# Side-chain replacements in a minibinder against a Corynebacterium Panacea domain-containing protein

The target was a Panacea domain-containing protein from Corynebacterium.

Target sequence: MKQYSARDIAEWFVAWAEEIEDAELSSLQLQKLLYYAKAHVMRQHHGMSLFSDRMEAWSNGPVIPSLFNELRTFENRPIDSSRFVSPDFDWDNFREVEKDLVEVWDKYGGYCSWVLRNMTREEDPWRKNFTTDSQPIEIPDADLKELLGHVGNKVFR

Starting binder sequence: MSLSEKEELIERIFTISAKISEAESLREFNRLLDEFLEILEENGFSEEAKAFTEIVIETNTNDVEELIKRFSEKFIEFFEKKLLEKQ

In silico complex, binder last:
């Protein structure tokens, strides 16, 4: 199993949105898709970790801080794929997880940023770990495993 | 909030909701919905923003015409009960 960084998976989603779906992605949407992707892969693959990057509970939902500074350069605008996706990006590097990532996109990629943000704030992984009394707290993998029951998320096409 | 600020907020909310009702694509609907929900969250309507989120999730579709219909029904309820009462 290849080891991915959160940025590798982020690149995949940005490329998929632009090239396959003709869709715009915001920084807030991308952070939420990465959260759902990690949880989904863990559920589908016997607890396998899609990436080891730290994920934290912030006021606007789960965030991967290692990506935050790069993504904030887009502010409220759509992520510019020509700047974010590297010239050597290769779909074949993701063959092992492509089905899982497509399933995450199909389930969540049609929601706007604030809908995804509000969805994550209603879920136990974020609720258990969000605090305003200290620095942001990590969302541990054990709590992500509890994210199994988002039934009723929708049908595309 | 001053009377002038309250009137400006109501006008902003109504203007965005009218644009949402005219959206022609999911991309446009989502862009406008993000703007709408952000304004609600920033101005003390977090529970109402949650309710709009629930409508979108419950509708469970990418059909923009259905999304607009459900949004518009919820917006009328919100506008009558929350914005007019706060005036």
């Amino acid at each position: 199993m290849k080891q991915y960084s959160a940025r590798d998976i982020a690149e995949w989603f940005v490329a998929w949105a632009e090239e396959i779906e003709d869709a715009e992605l915001s920084s807030l949407q991308l952070q939420k898709l990465l959260y759902y992707a990690k949880a989904h892969v863990m559920r589908q693959h016997h607890g396998m970790s899609l990436f080891s990057d730290r994920m934290e509970a912030w006021s606007n939902g789960p965030v991967i801080p290692s990506l935050f500074n790069e993504l904030r350069t887009f502010e409220n605008r759509p992520i510019d794929s020509s700047r974010f996706v590297s010239p050597d990006f290769d779909w074949d590097n993701f063959r092992e997880v492509e089905k899982d990532l497509v399933e995450v996109w199909d389930k969540y990629g049609g929601y706007c940023s604030w809908v995804l943000r509000n969805m994550t704030r209603e879920e136990d992984p974020w609720r258990k770990n969000f605090t305003t009394d200290s620095q942001p707290i990590e969302i541990p993998d054990a709590d992500l495993k509890e994210l199994l029951g988002h039934v009723g998320n929708k049908v595309f096409r | 909030m001053s009377l002038s600020e309250k009137e400006e907020l109501i006008e902003r909310i109504f203007t965005i909701s009218a644009k949402i009702s005219e959206a022609e694509s999911l991309r446009e609907f989502n862009r406008l919905l993000d703007e709408f929900l952000e304004i609600l969250e920033e101005n003390g309507f977090s529970e109402e923003a949650k309710a709009f989120t629930e409508i979108v999730i419950e509708t469970n579709t990418n059909d923009v015409e259905e999304l607009i219909k459900r949004f518009s029904e919820k917006f009328i309820e919100f506008f009558e009960k929350k914005l007019l009462e706060k005036q």

All structures and binding outcomes described here were predicted by computation, and none was measured in an assay.

## 1. S46E

The replacement S46E, in binder helix 3, was predicted to be beneficial. Serine had made no lasting contact, and glutamate only grazed target W114 and R121. More changed nearby: binder E41 gained a hydrogen bond to W114, and A49 and T53 settled against that tryptophan while D34 and E38 stopped packing on it. Binder V56 also left target V115. The benefit probably came from this reseating of W114, perhaps helped by a negative charge near R121. The mutant became the current lead.

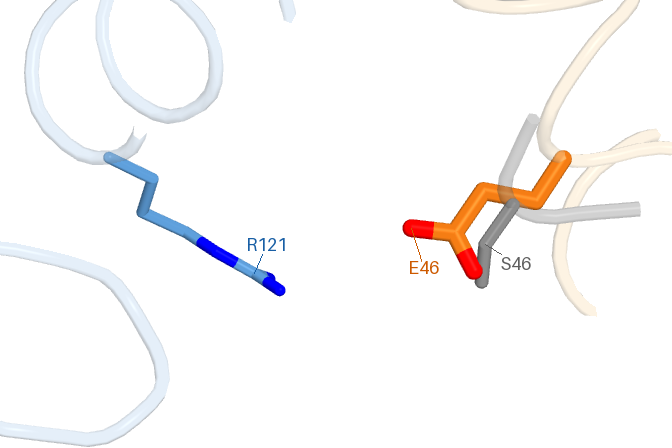
S46E near target R121, with the old side chain in gray, the new one in orange and target residues in blue. The close-ups each come from a single predicted structure, whose polar contacts are dashed; the text follows the consensus of the predictions, so the two can differ.

## 2. K50E

K50E was expected to reduce affinity relative to the current lead. The lysine, in binder helix 3, had lain against target W114, whereas glutamate only brushed W114 and N118. Binder I57 also lost contact with target Y111. In the starting design K50 had paired with target E122, so reversing its charge may have added repulsion to the loss of packing. Lysine was retained.

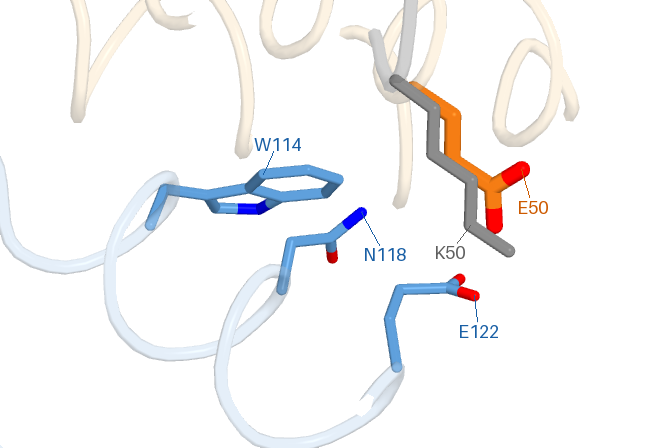
K50E with target W114, N118 and E122.

## 3. L37V

With L37V, the binder was far less likely to bind, by the model. The leucine in helix 2 had rested on target W114, and the mutant gave no reliable bound structure to inspect. Valine is shorter, branches closer to the backbone and is less at home in a helix, so it may have failed to reach the indole ring or to support the helix. The current lead was unchanged.

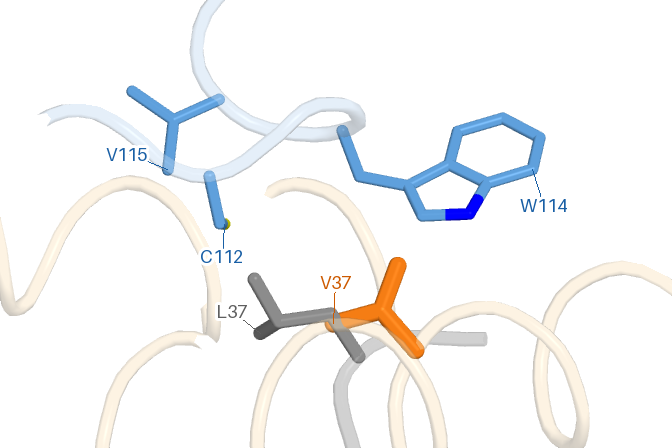
L37V with target C112, W114 and V115.

## 4. E46Y

E46Y was predicted to diminish binding. Tyrosine did not keep even the glutamate's light contact with target W114 and R121. Binder E41 lost its hydrogen bond to W114, packing on the ring passed from A49 and T53 back to D34 and E38, and T53 leaned on target N118. This largely undid the rearrangement of the first mutant, suggesting that E46 mattered through its influence on its neighbours. Glutamate stayed.

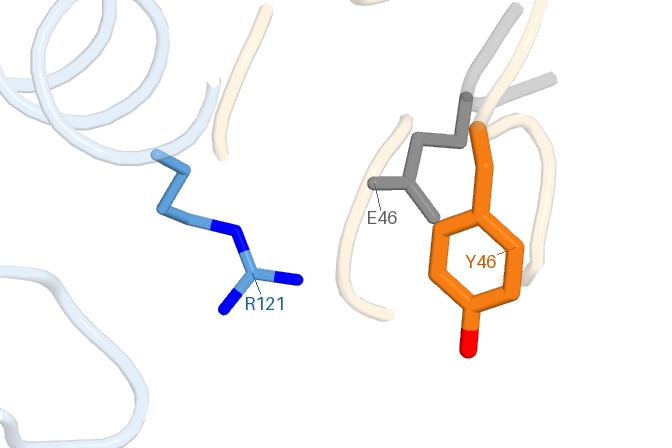
E46Y beside target R121.

## 5. E41Y

The model predicted E41Y to be deleterious. This glutamate in binder helix 2 had packed on target W114, hydrogen-bonded to it and formed a salt bridge with target R117. Tyrosine kept the packing and found a hydrogen bond to target N118, but gave up both original polar interactions, which probably outweighed the gain. Binder A49 and T53 again ceded W114 to D34 and E38, and R27 lost its hydrogen bond to the backbone of target D22. The replacement was dropped.

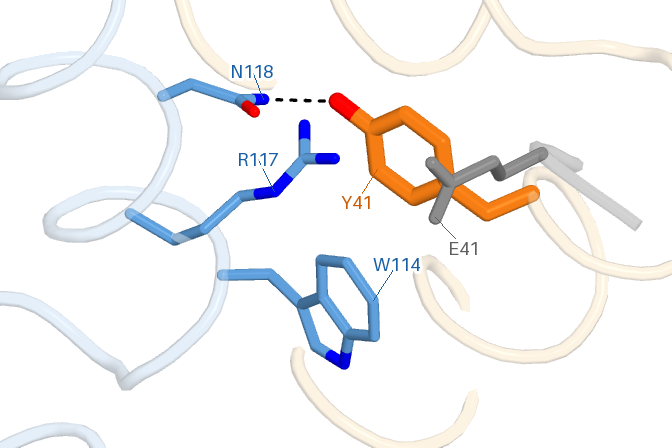
E41Y with target W114, R117 and N118.

## 6. I76P

I76P, in binder helix 4, was expected to enhance affinity. Neither isoleucine nor proline made steady contact with the target, so any effect was indirect. Binder L26 gained packing on target G110, and T61 on both G110 and Y111, while I57 lost contact with Y111. Proline lacks a backbone NH and tends to bend or break helices, and it may have adjusted the fold to fit this target loop, although the contacts did not establish a mechanism. The S46E/I76P mutant became the current lead.

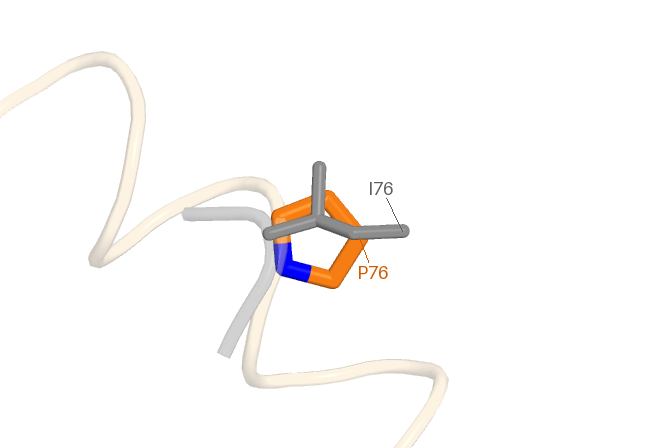
I76P, with no target residue close enough to be drawn.

## 7. K50E

Made in this new background, K50E was predicted to be strongly deleterious. Here the lysine had packed against target N118 and formed a salt bridge with target E122, and with glutamate the complex could not be modelled with confidence. Placing one carboxylate near another was a plausible cause, consistent with the earlier predicted loss at this position. The current lead kept K50.

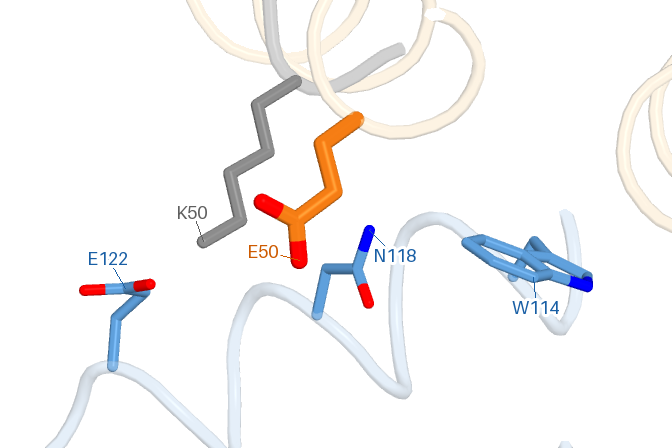
K50E in the S46E/I76P background, with target W114, N118 and E122.

## 8. I57V

I57V was predicted to be neutral. Isoleucine in binder helix 3 had packed on target M119, and valine held that contact while adding one with target Y111. This hydrophobic patch apparently accepted either branched side chain. The salt bridge between binder K50 and target E122 disappeared, hinting that losing this pair cost less than putting a like charge there. With no clear gain, the replacement was not carried forward.

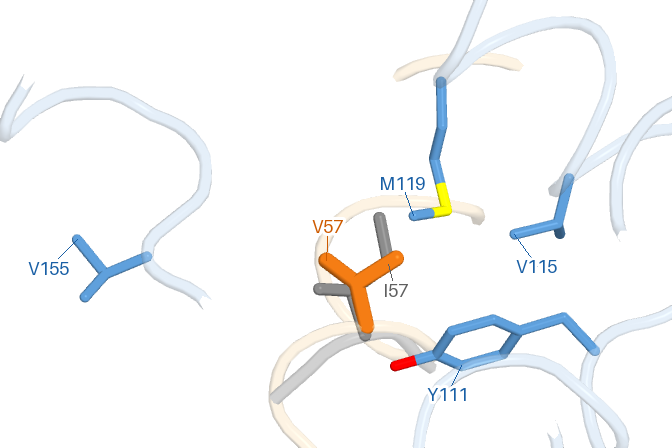
I57V with target Y111, V115, M119 and V155.

## 9. N62K

N62K made binding less likely, by the model. The asparagine, in a binder loop, had no steady partner, and lysine reached target D106 only marginally, without forming a salt bridge. Elsewhere, binder L26 left target G110, while target W114 lost its hydrogen bond with E41 and its packing with A49, touching D34 and E38 instead. These losses seemed to outweigh a new hydrogen bond from binder T53 to target N118. Asparagine remained.

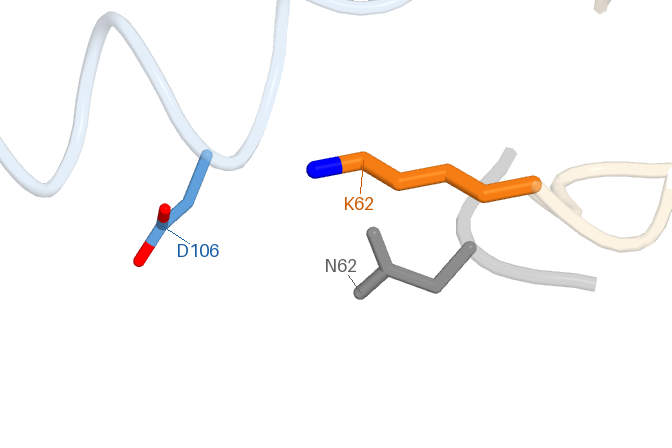
N62K near target D106.

## 10. R27I

Expected affinity was essentially unchanged by R27I. The arginine in binder helix 2 had formed a salt bridge with target D22, hydrogen-bonded to its backbone and packed on target E24. Isoleucine preserved only the packing. Polar interactions with an exposed loop must compete with water, which may explain why these were dispensable. The current lead stood.

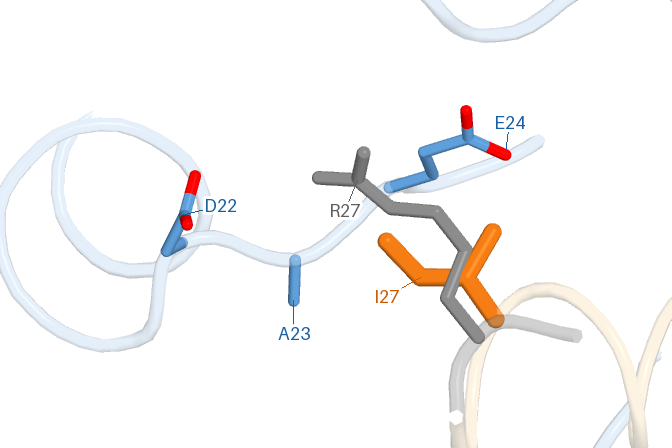
R27I with target D22, A23 and E24.

## 11. R31P

R31P, one turn further along helix 2, was predicted neither to boost nor to diminish binding appreciably. The arginine's salt bridge with target E24 vanished, and proline made no lasting contact in its place. This again suggested that individual charge pairs with the acidic loop contributed little, though the contacts did not explain why a helical proline was tolerated. The replacement was not adopted.

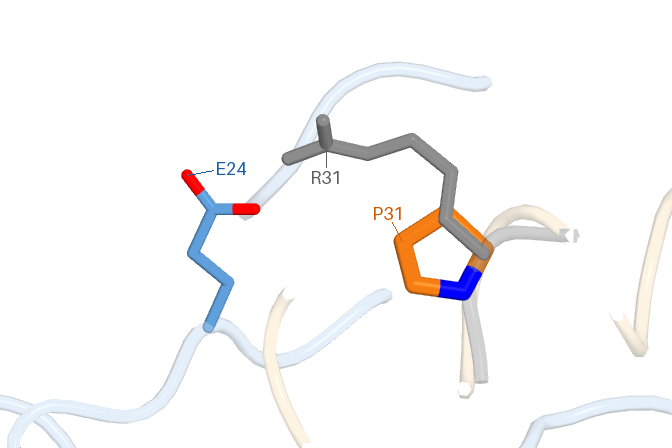
R31P beside target E24.

## 12. E41W

A large drop in affinity was expected for E41W. The new tryptophan packed on target W114 but replaced neither the hydrogen bond to that residue nor the salt bridge with target R117. Binder A49 and T53 yielded W114 to D34 and E38, and R31 lost its pairing with target E24. A bigger aromatic surface apparently could not stand in for the carboxylate, so E41 was kept.

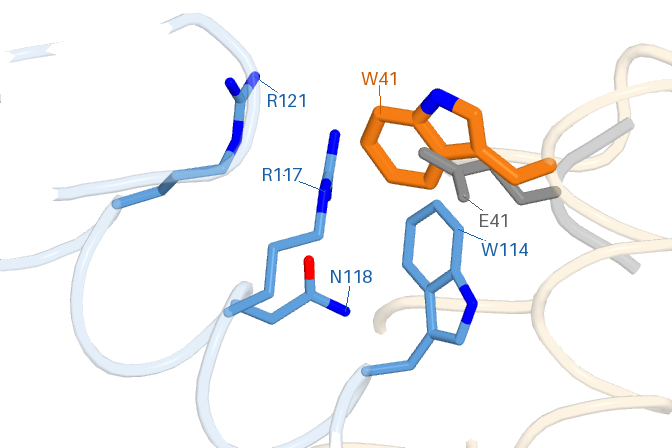
E41W with target W114, R117, N118 and R121.

## 13. E41I

E41I was predicted to diminish binding sharply. Isoleucine packed against target W114 and R117 but could offer neither a polar partner. Binder E46 took up a salt bridge with R117, yet A49 and T53 came off W114 and L26 came off target G110. Pairing the arginine from another position thus seemed insufficient to make up for the lost glutamate. The current lead was retained.

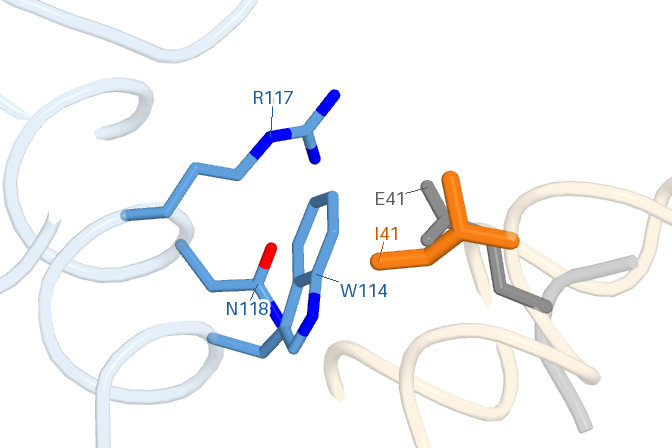
E41I with target W114, R117 and N118.

## 14. E38Y

By the model, the E38Y mutant was less likely to bind. Glutamate at this position in binder helix 2 had only skimmed target W114, whereas tyrosine packed against it, and no other contact changed. The contacts alone did not explain the result, although removing a negative charge in the neighbourhood of target R117 may have contributed. The tyrosine was not kept.

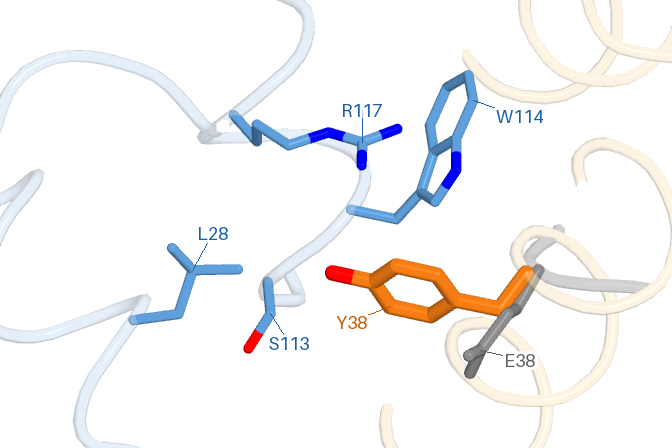
E38Y with target L28, S113, W114 and R117.

## 15. E41S

The replacement E41S was predicted to be highly deleterious. Serine still touched target W114, but it made no hydrogen bond to the ring and had no charge for target R117. Binder L26 and T61 also lost target G110, and R31 lost target E24. Polarity alone appeared inadequate without the reach and charge of glutamate, which stayed in place.

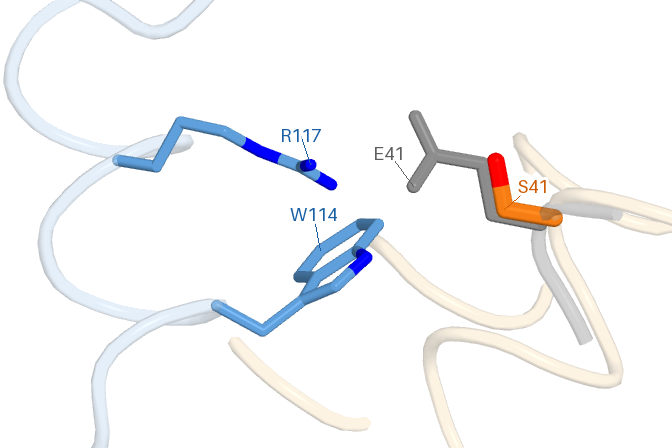
E41S with target W114 and R117.

## 16. L37V

L37V, now combined with S46E/I76P, was expected to reduce affinity greatly. As before, leucine had packed on target W114, and the valine mutant yielded no dependable binding mode. The same result in both backgrounds supported the inference that the length or shape of leucine mattered here. The current lead did not change.

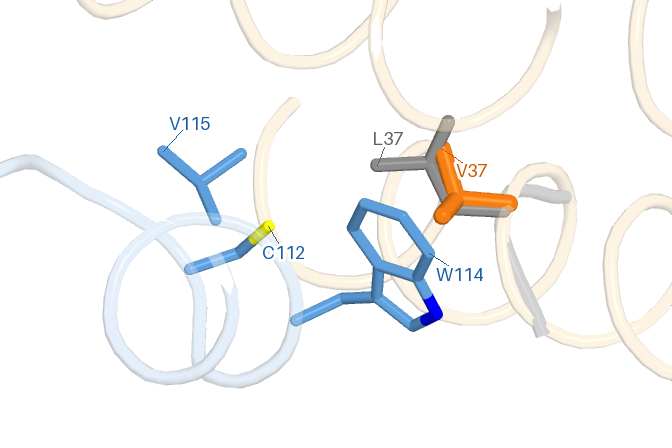
L37V laid onto the earlier design's pose, with target C112, W114 and V115.

## 17. E41A

E41A left the binder much less likely to bind, by the model. Alanine retained packing on target W114 but lost the hydrogen bond to it and the salt bridge with target R117. Binder T53 shifted from W114 to target N118, and L26 and T61 left target G110, losses that a new salt bridge from R27 to target E24 did not offset. Every replacement at position 41 had kept some packing while losing both polar interactions, pointing to the carboxylate as the important feature. This mutant was also set aside.

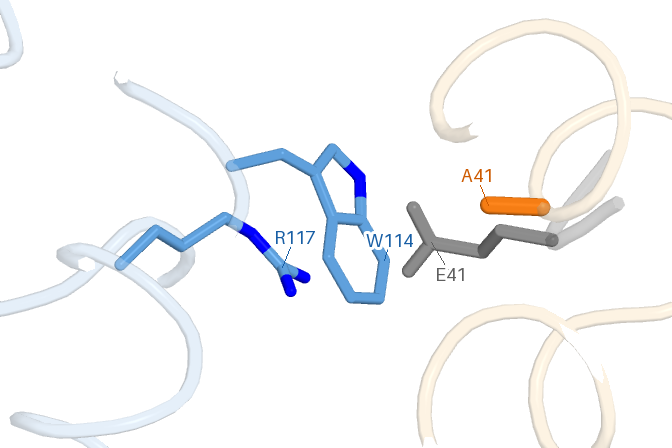
E41A with target W114 and R117.

## The final design and the preferences of the target

The best design overall was S46E/I76P. It was predicted to bind far better than the starting design, and its interface was modelled with confidence.

Final binder sequence: MSLSEKEELIERIFTISAKISEAESLREFNRLLDEFLEILEENGFEEEAKAFTEIVIETNTNDVEELIKRFSEKFPEFFEKKLLEKQ

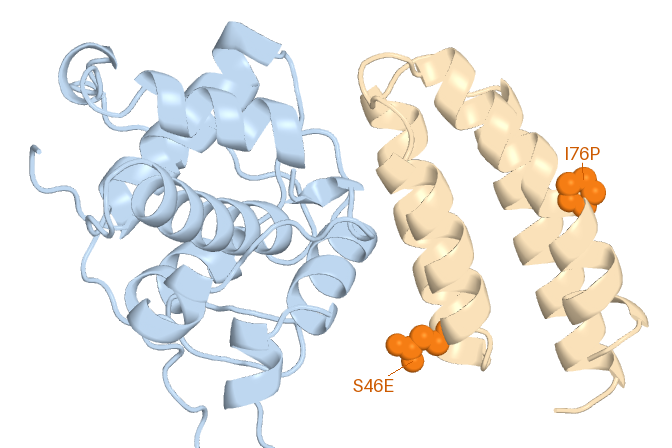
The whole final complex, with the target in pale blue, the binder in pale orange and the side chains that differ from the start as orange spheres.

The predictions favored a binder built around target W114, with leucine at binder position 37 and with A49 and T53 against the ring. Most of all they favored glutamate at position 41, which hydrogen-bonded to W114 and paired with target R117. Glutamate at position 46 appeared to support this arrangement, and lysine at position 50 suited target N118 and E122.

Around this centre, binder N30 and D34 hydrogen-bonded to the target backbone at G110, S113 and W114, and L33 covered target C112, though these positions were not varied. Binder L26, V56 and T61 packed along target G110 and Y111, with L26 and T61 recruited after the distant I76P replacement. Position 57 accepted isoleucine or valine against target M119, and either arginine facing target D22 and E24 could be replaced singly at little predicted cost.

The predictions disfavored shortening L37 to valine, placing an acid at position 50, introducing tyrosine at 38 or 46, and putting lysine at 62. They also disfavored every substitute tried for E41, whether aromatic, aliphatic or small and polar. Around target W114, they rewarded a well-placed carboxylate and close aliphatic packing over added aromatic bulk.